User: What chemical problem does this site on the UPF0125 protein DZC52_14130, from Pseudomonadota, pose for a 90-residue minibinder?

Target: MAAERIAIEVAAALPGRQVVVPLEVPRGTTLAQAVVLADLPAKLPGLEVDENRLGVFGTRRRPDEAVAEGDRVEVYRPLTADPKEVRRQLAELARARKGKG

Starting binder: PSEKEKRLIEIFKESGKSREKLLKVLKAAIEVFSKKEDFVLLFAANELYEFAVEADEDENEEIIEAIVEKLSVMTEEELEQLLEVVEKAQ

The predicted pose of the binder on its target:
């Protein structure tokens, strides 16, 4: 018997652009493996993938967890857009606008 | 800003007084954007959720300002759907 294959999607986005890549993968495929199979650099040039920022339907998940039938694996923004760094930049701009450090 | 946008801004500002309320409202937004398959907005909402998880009380105003900026680029249909979910989550 051929190995059971399941249908999933991999979604990624950059400002102003997004892609959804449908895949059929063997049961047992992990989130990280699915992202590799989607070949995102070819579809969204400039995208950087951090395997620690993957999720399914808005919920963060571990890269070594297996996907399930119907899952949409989501590649969240890379580490260079770290929430802590963005907050720091916004706080700096807010202080400059108020004219006080 | 539209009436729906103003109402959402009010809800987020009130929710920003409590981390628990802010996280609840952002989680509702994530569900809406996930269902709509609007991944730019979904990932922005996810980013804001992560900010809120680690925010100090003093940083809530900056988070609210970021949310308001994202609301200003949403369509009327998106605003209506978000408002419906967010009001139920309160």
């Amino acid at each position: 018997m051929a190995a059971e294959r399941i249908a999933i999607e991999v979604a990624a986005a950059l400002p102003g652009r997004q892609v959804v890549v449908p895949l059929e993968v063997p049961r047992g495929t992990t989130l990280a493996q699915a992202v590799v199979l989607a070949d995102l650099p070819a579809k969204l040039p400039g995208l950087e993938v951090d395997e620690n920022r993957l999720g399914v339907f808005g919920t963060r998940r571990r890269p070594d967890e297996a996907v399930a039938e119907g899952d949409r694996v989501e590649v969240y923004r890379p580490l260079t857009a770290d929430p802590k760094e963005v907050r720091r930049q916004l706080a700096e701009l807010a202080r400059a606008r108020k004219g006080k450090g | 800003p539209s009436e729906k946008e103003k109402r959402l801004i009010e809800i987020f500002k009130e929710s920003g007084k409590s981390r628990e309320k802010l996280l609840k409202v952002l989680k509702a937004a994530i569900e809406v954007f996930s269902k709509k398959e609007d991944f730019v907005l979904l990932f922005a909402a996810n980013e804001l959720y992560e900010f809120a998880v680690e925010a100090d009380e003093d940083e809530n105003e900056e988070i609210i300002e970021a949310i308001v900026e994202k609301l200003s680029v949403m369509t009327e249909e998106e605003l209506e759907q978000l408002l419906e979910v967010v009001e139920k989550a309160q």

Model: The site mixes nonpolar patches with charged side chains and exposed backbone, so a binder must bury greasy surface without stranding polar groups. All structures and binding changes here are computed, not measured.

User: In the first trial, binder Glu50 goes to Thr and Glu54 to Leu, both in helix 3. Glu50 pairs with target Arg60, while Glu54 has no steady partner. Is affinity expected to rise or fall?

Model: It is predicted to fall. No reliable bound arrangement emerges. Losing the salt bridge may matter, but neither mutation is tested alone.

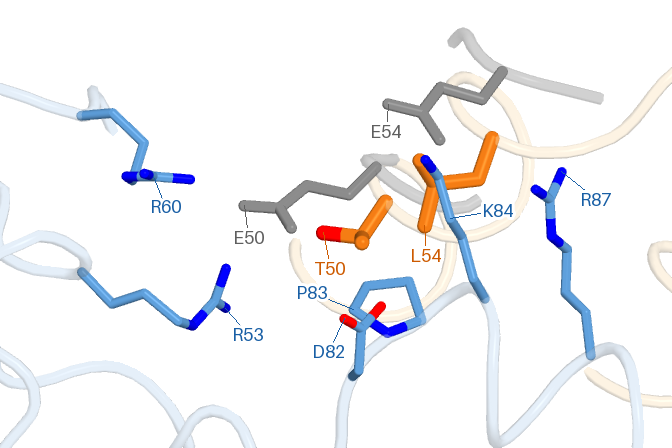
Glu50 to Thr and Glu54 to Leu (old side chains gray, new orange), overlaid on the earlier pose near target Arg53, Arg60 and Pro83 (blue). Dashes in these pictures mark polar contacts in a single prediction; the text goes by what most predictions agree on, which may be fewer bonds.

User: Is a variant with Phe39 to Tyr and Phe51 to Val predicted to bind better or worse? In helix 3, Phe39 touches target Ala11, Gln18, Val20 and Arg72, and Phe51 touches target Pro83.

Model: Worse, by prediction. The binder's placement becomes uncertain, so contacts cannot explain the loss.

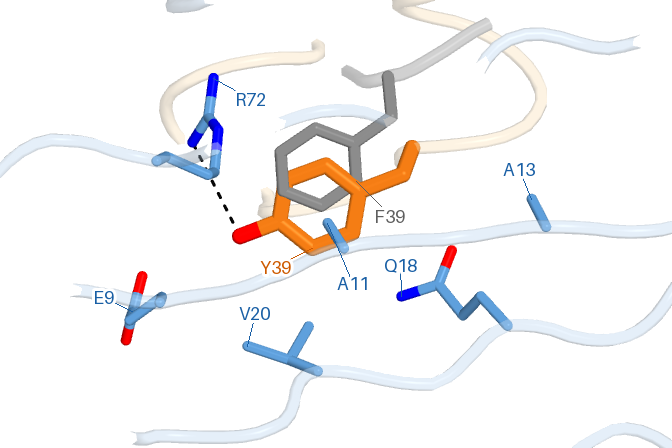
Phe39 to Tyr near target Ala11, Gln18, Val20 and Arg72.

User: What affinity change is expected from Phe39 to Ile alone, at that same patch?

Model: A predicted increase, making this the running best. Ile39 rests against target Gln18 and Arg72. That arginine gains a backbone hydrogen bond with binder Lys36, but loses a hydrogen bond with binder Ser34 and a salt bridge with binder Glu37. The smaller side chain may let the neighboring loop settle differently.

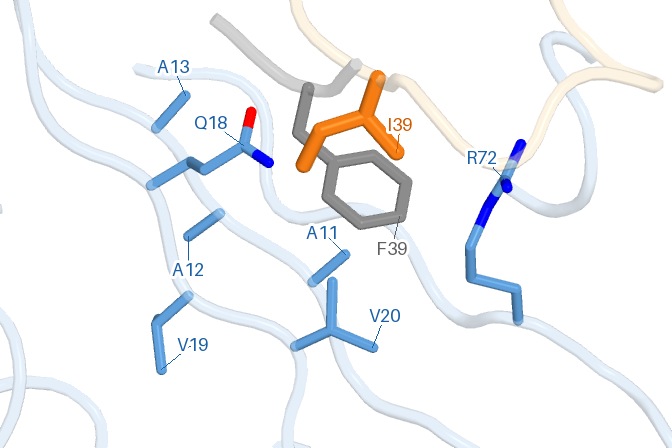
Phe39 to Ile near target Gln18, Val20 and Arg72.

User: Which way would Ser34 to Asn move predicted binding? This helix 2 serine touches target Phe57 and makes a backbone hydrogen bond with target Arg72.

Model: Sharply downward in the prediction, with no dependable pose. Perhaps the end of this helix has little room for a larger side chain.

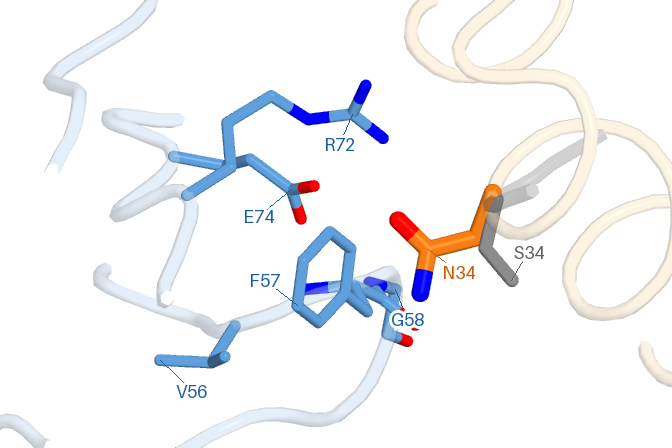
Ser34 to Asn, overlaid on the earlier pose near target Phe57 and Arg72.

User: What's the verdict on Leu42 to Tyr with Phe51 to Leu? In helix 3, Leu42 grazes target Gly58, Arg72 and Glu74, while Phe51 lies against target Pro83 and Val86.

Model: Unfavorable: weaker predicted binding. The complex is too uncertain to show which mutation is responsible.

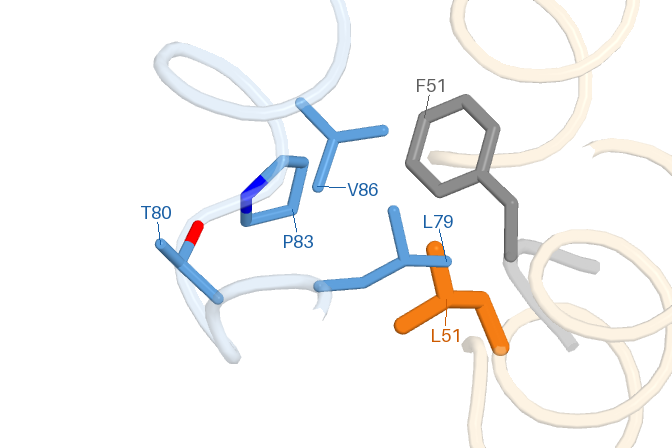
Phe51 to Leu, overlaid on the earlier pose near target Pro83 and Val86.

User: Suppose Ser72, which brushes target Ala94 and Lys98 from helix 4, goes to Glu. Is this expected to be a poorer binder?

Model: No, it is predicted to be about as good, and the running best stays. Glu72 finds no steady partner. Contacts appear elsewhere, including a salt bridge from binder Glu69 to target Arg87, without evident benefit.

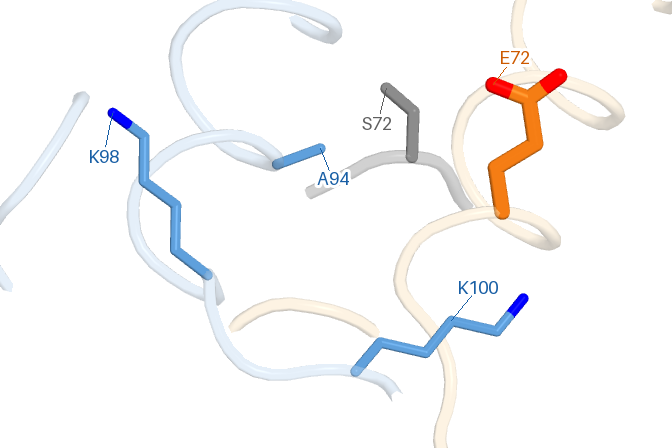
Ser72 to Glu near target Ala94, Lys98 and Lys100.

User: Is Lys70 to Trp with Ser72 to Gly expected to gain or lose affinity? Lys70, also in helix 4, skims target Leu90 and Leu93.

Model: A gain is predicted, and both carry forward. Trp70 leans on target Leu90, while Gly72 has no steady contact. Binder Lys35, Val40 and Leu48 pick up target Phe57, Leu93 and Val86, respectively. The broad indole plausibly covers the target helix's nonpolar face better than lysine, though its effect is not isolated.

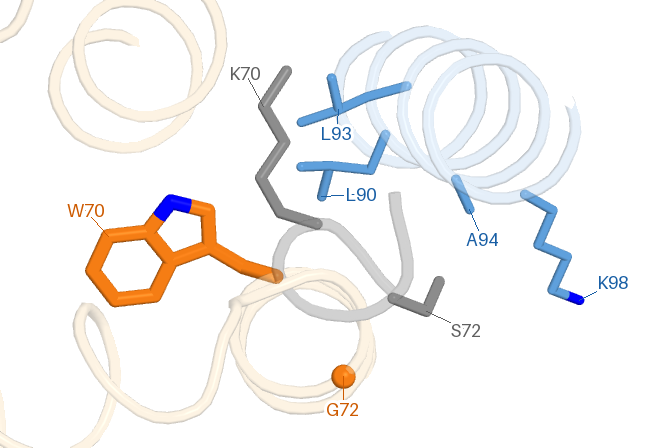
Lys70 to Trp and Ser72 to Gly near target Leu90, Leu93 and Ala94.

User: Is a variant with Glu50 to Gln and Glu62 to Phe predicted to bind better or worse than the running best? Glu50 now pairs with target Arg53 and Arg60. Glu62, in helix 4, touches target Pro83 and pairs with target Lys84, near the target's like-charged Asp82.

Model: Worse, as modelled. Gln50 hydrogen-bonds to target Arg60 and touches target Leu79, and Phe62 keeps the proline contact. Both positions lose their salt bridges, suggesting that these basic patches prefer acidic partners.

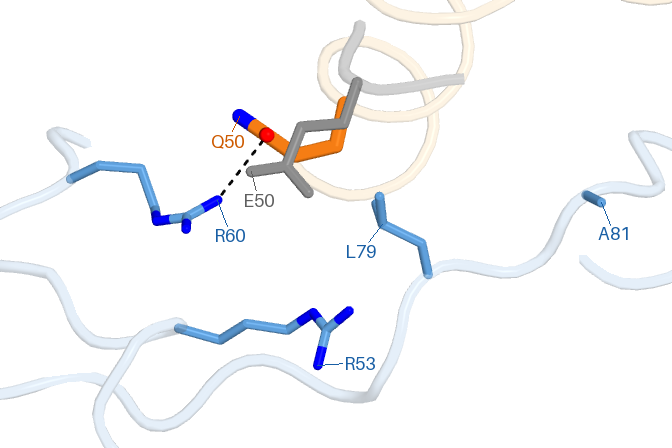
Glu50 to Gln near target Arg53, Arg60 and Leu79.

User: What change is expected from Phe51 to Met with Ile63 to Met? Phe51 now covers target Ala81, Asp82 and Pro83, and Ile63 in helix 4 just reaches that proline.

Model: An increase in computed affinity, so both stay. Met51 contacts target Pro83 and Val86, while Met63 remains marginal. Binder Asp38 and Val73 engage target Arg97, and binder Leu48 leaves target Val86. A flexible methionine at 51 may follow this surface better, although the two mutations share the result.

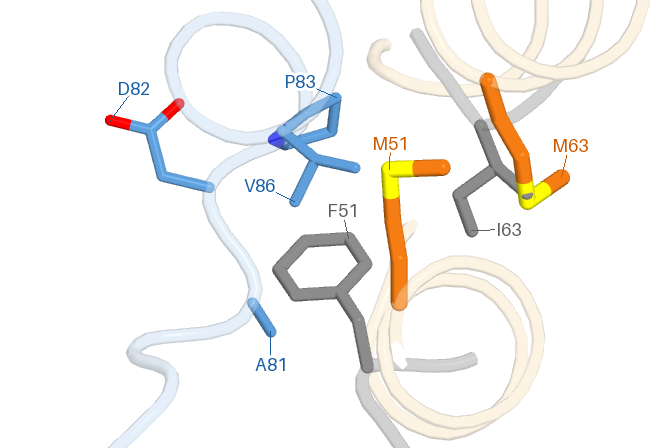
Phe51 to Met and Ile63 to Met near target Pro83 and Val86.

User: In what direction would Phe43 to Met with Asn46 to Leu move modelled binding? Both touch target Tyr76 from helix 3, and Phe43 also covers target Ala11, Ala12, Ala13 and Glu74.

Model: Downward, by prediction. Each new residue touches only target Tyr76, and contacts with target Phe57, Gly58 and Arg97 are lost elsewhere. Methionine may be too narrow to replace a ring spanning two strands.

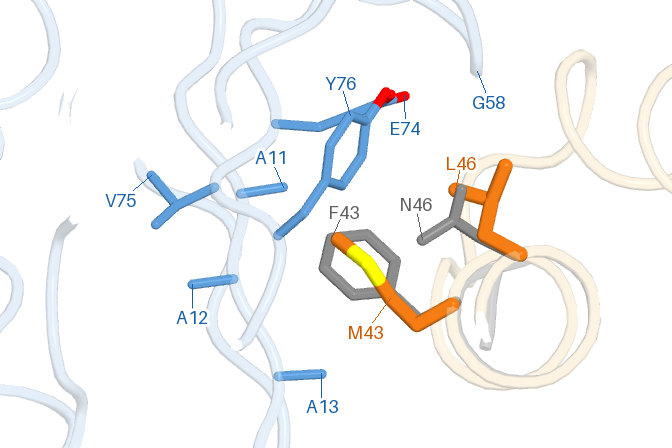
Phe43 to Met and Asn46 to Leu near target Ala12, Glu74 and Tyr76.

User: What's the verdict on Lys35 to Arg, Val40 to Leu and Leu42 to Met? Loop residue Lys35 touches target Phe57, while in helix 3 Val40 meets target Leu93 and Leu42 meets target Gly58.

Model: Favorable: stronger predicted binding, and all three are kept. Those contacts persist, Leu40 adds target Gly16, and Met42 adds target Glu74. Binder Glu37 also gains a backbone hydrogen bond with target Gln18. Longer side chains probably fill gaps, though no single mutation can be credited.

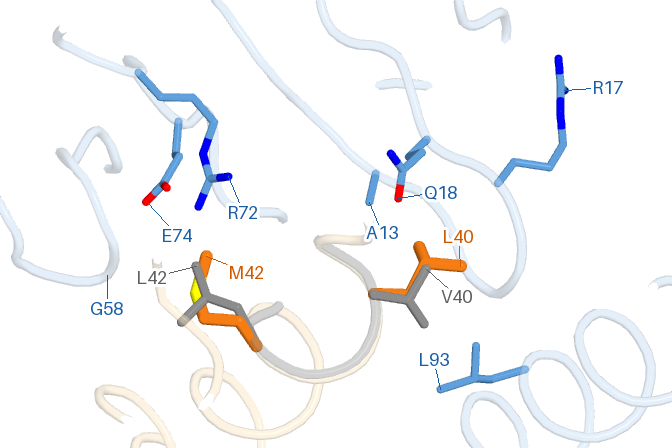
Val40 to Leu and Leu42 to Met near target Gly58, Glu74 and Leu93.

User: Suppose Phe43 goes to Met, Asn60 to Leu and Gln81 to Lys. Phe43 touches target Ala12, Ala13, Glu74 and Tyr76, while the others, in helices 4 and 5, lack steady partners. Is the computed binding poorer?

Model: Yes, it is predicted to be. Met43 misses target Ala13, and the other two still make no steady contact, which casts suspicion on position 43.

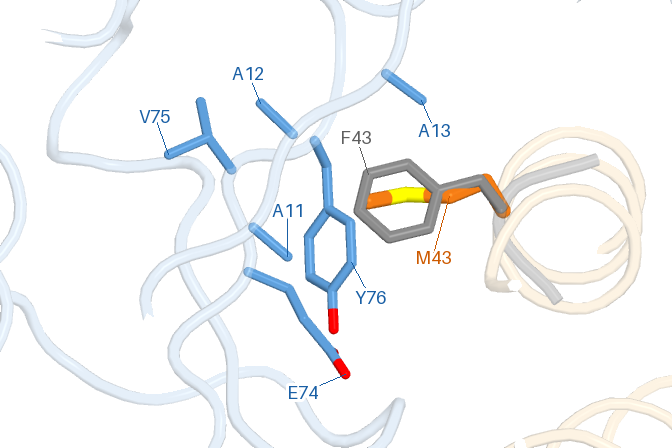
Phe43 to Met near target Ala12, Ala13, Glu74 and Tyr76.

User: Is Phe43 to Met alone, starting from those same contacts, predicted to gain or lose affinity?

Model: It is expected to lose affinity. Met43 again misses target Ala13, even as binder Ile39 picks up target Ala11 and Ala12. This isolates the mutation and suggests that a flat ring suits the shallow, alanine-rich surface.

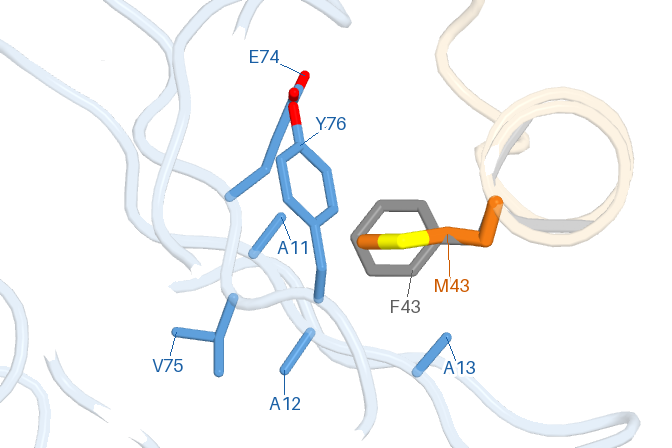
Phe43 to Met beside target Ala11, Ala12, Ala13 and Tyr76.

User: Is a variant with Lys13 to Arg and Asn46 to Leu expected to bind better or worse? Lys13, in helix 1, has no steady target contact, and Asn46 grazes target Arg53 and Tyr76.

Model: Better, by prediction, and both join the running best. Leu46 settles against target Tyr76, binder Glu62 reaches target Arg87, and Arg13 remains without a partner. Leucine against an aromatic ring is the likelier contributor, and the accompanying Phe43 to Met may explain its earlier setback.

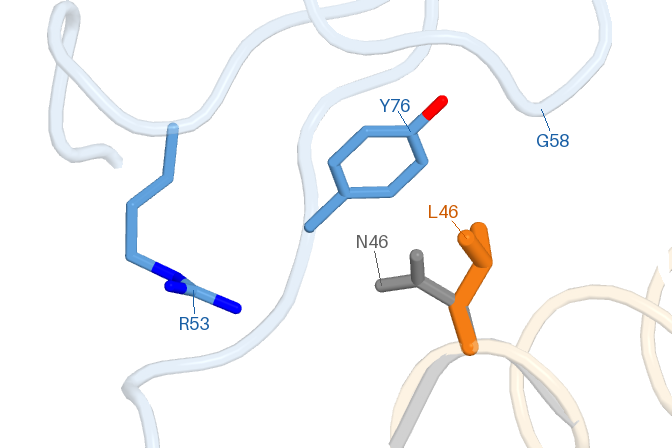
Asn46 to Leu near target Arg53, Gly58 and Tyr76.

User: What change is expected from Leu40 to Ala with Met63 to Ile? Leu40 spans target Gly16 and Leu93, while Met63 brushes target Pro83.

Model: A decrease in predicted affinity. Ala40 keeps only the leucine contact, Ile63 has no steady partner, and some packing on target Ala81, Pro83 and Lys84 disappears. Alanine may be too short to bridge the target's loop and helix, though Ile63 could also matter.

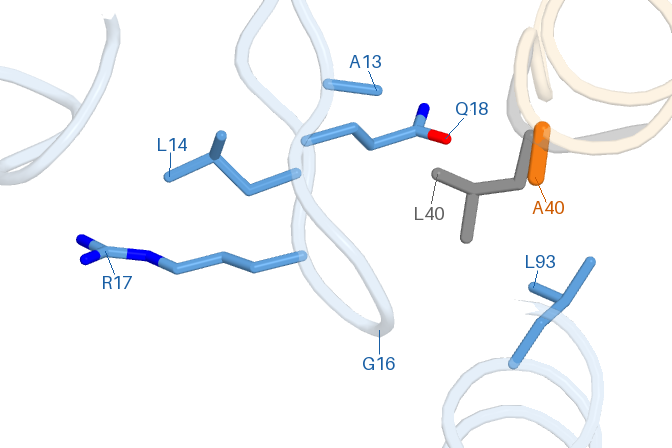
Leu40 to Ala near target Gly16, Arg17 and Leu93.

User: Which way would predicted binding move with Phe43 to Tyr, Glu47 to Met, Glu65 to Gln and Glu78 to His? Phe43 covers the strands as before. Glu47 in helix 3 pairs with target Arg77 and touches target Thr80 and Val86. Glu65 in helix 4 touches target Arg87, and Glu78 in helix 5 pairs with target Arg97.

Model: Upward, as computed, and all four carry forward. Tyr43 keeps the ring's contacts and hydrogen-bonds to the backbone of target Ala11 and Val75. Met47 lies against target Val86, Gln89 and Leu90, Gln65 stays on target Arg87, and His78 has no steady partner. Satisfying backbone groups and burying nonpolar surface may outweigh the lost salt bridges, but individual contributions are unresolved.

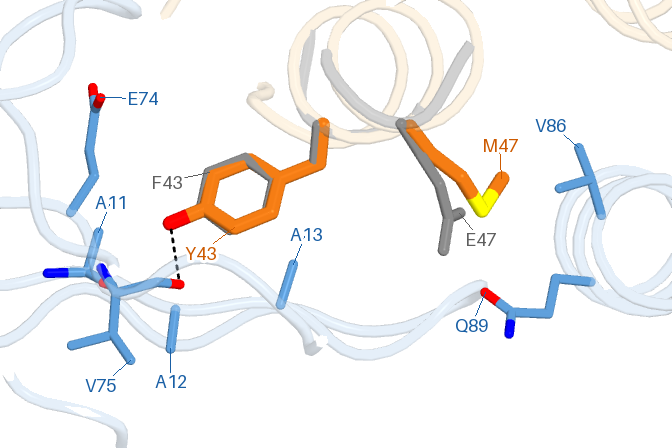
Phe43 to Tyr and Glu47 to Met near target Ala11, Val75, Val86 and Gln89.

User: What's the verdict on Ser34 to Pro, Gln65 to Leu and Ala66 to Arg? Ser34 has its backbone hydrogen bond with target Arg72, and the other two touch target Arg87 from helix 4.

Model: Unfavorable: much weaker predicted binding, with no trustworthy pose. Proline may distort helix 2, and Arg66 may repel target Arg87, but neither idea is tested separately.

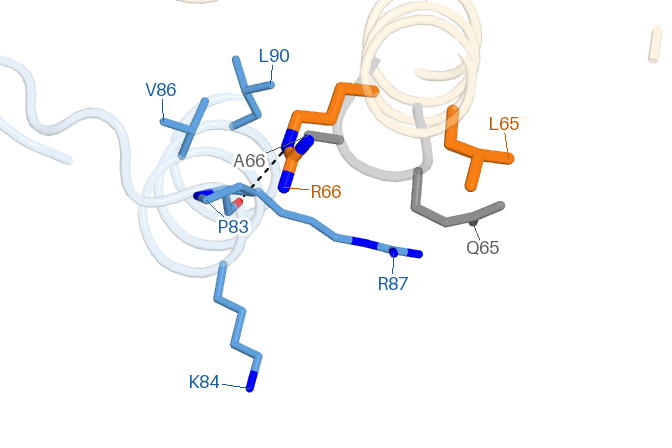
Ala66 to Arg and Gln65 to Leu, overlaid on the earlier pose near target Arg87 and Leu90.

User: Which design is best overall?

Model: The one from the trial introducing Tyr43 and Met47. It has a confidently modelled interface and is predicted to bind far better than the start.

Final binder: PSEKEKRLIEIFRESGKSREKLLKVLKAAIEVFSRKEDILLMYAALMLYEMAVEADEDENEEMIQAIVEWLGVMTEEHLEQLLEVVEKAQ

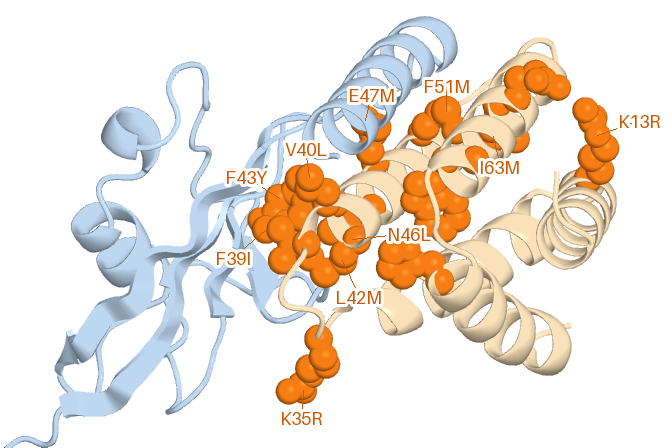
The final complex, with the target pale blue, the binder pale orange and side chains that differ from the start as orange spheres.

User: What does this target want from a binder?

Model: The predictions favor a largely nonpolar face on binder helix 3. Position 43 takes an aromatic ring over the target's strands, with tyrosine also reaching their backbone, and position 39 prefers isoleucine to phenylalanine. Binder Leu40, Met42, Leu46, Met47 and Met51, plus Trp70 in helix 4, extend the packing, though their support comes from combined mutations.

Around that core, the predictions favor acids facing target arginines: binder Glu50 with Arg53 and Arg60, binder Glu62 and Glu69 with Arg87, and binder Asp38 with Arg97. They favor keeping binder Ser34 over asparagine or proline, and avoiding methionine at 43. Less certainly, they argue against shrinking position 40, placing tyrosine at 39 or 42, or removing the charge at 50.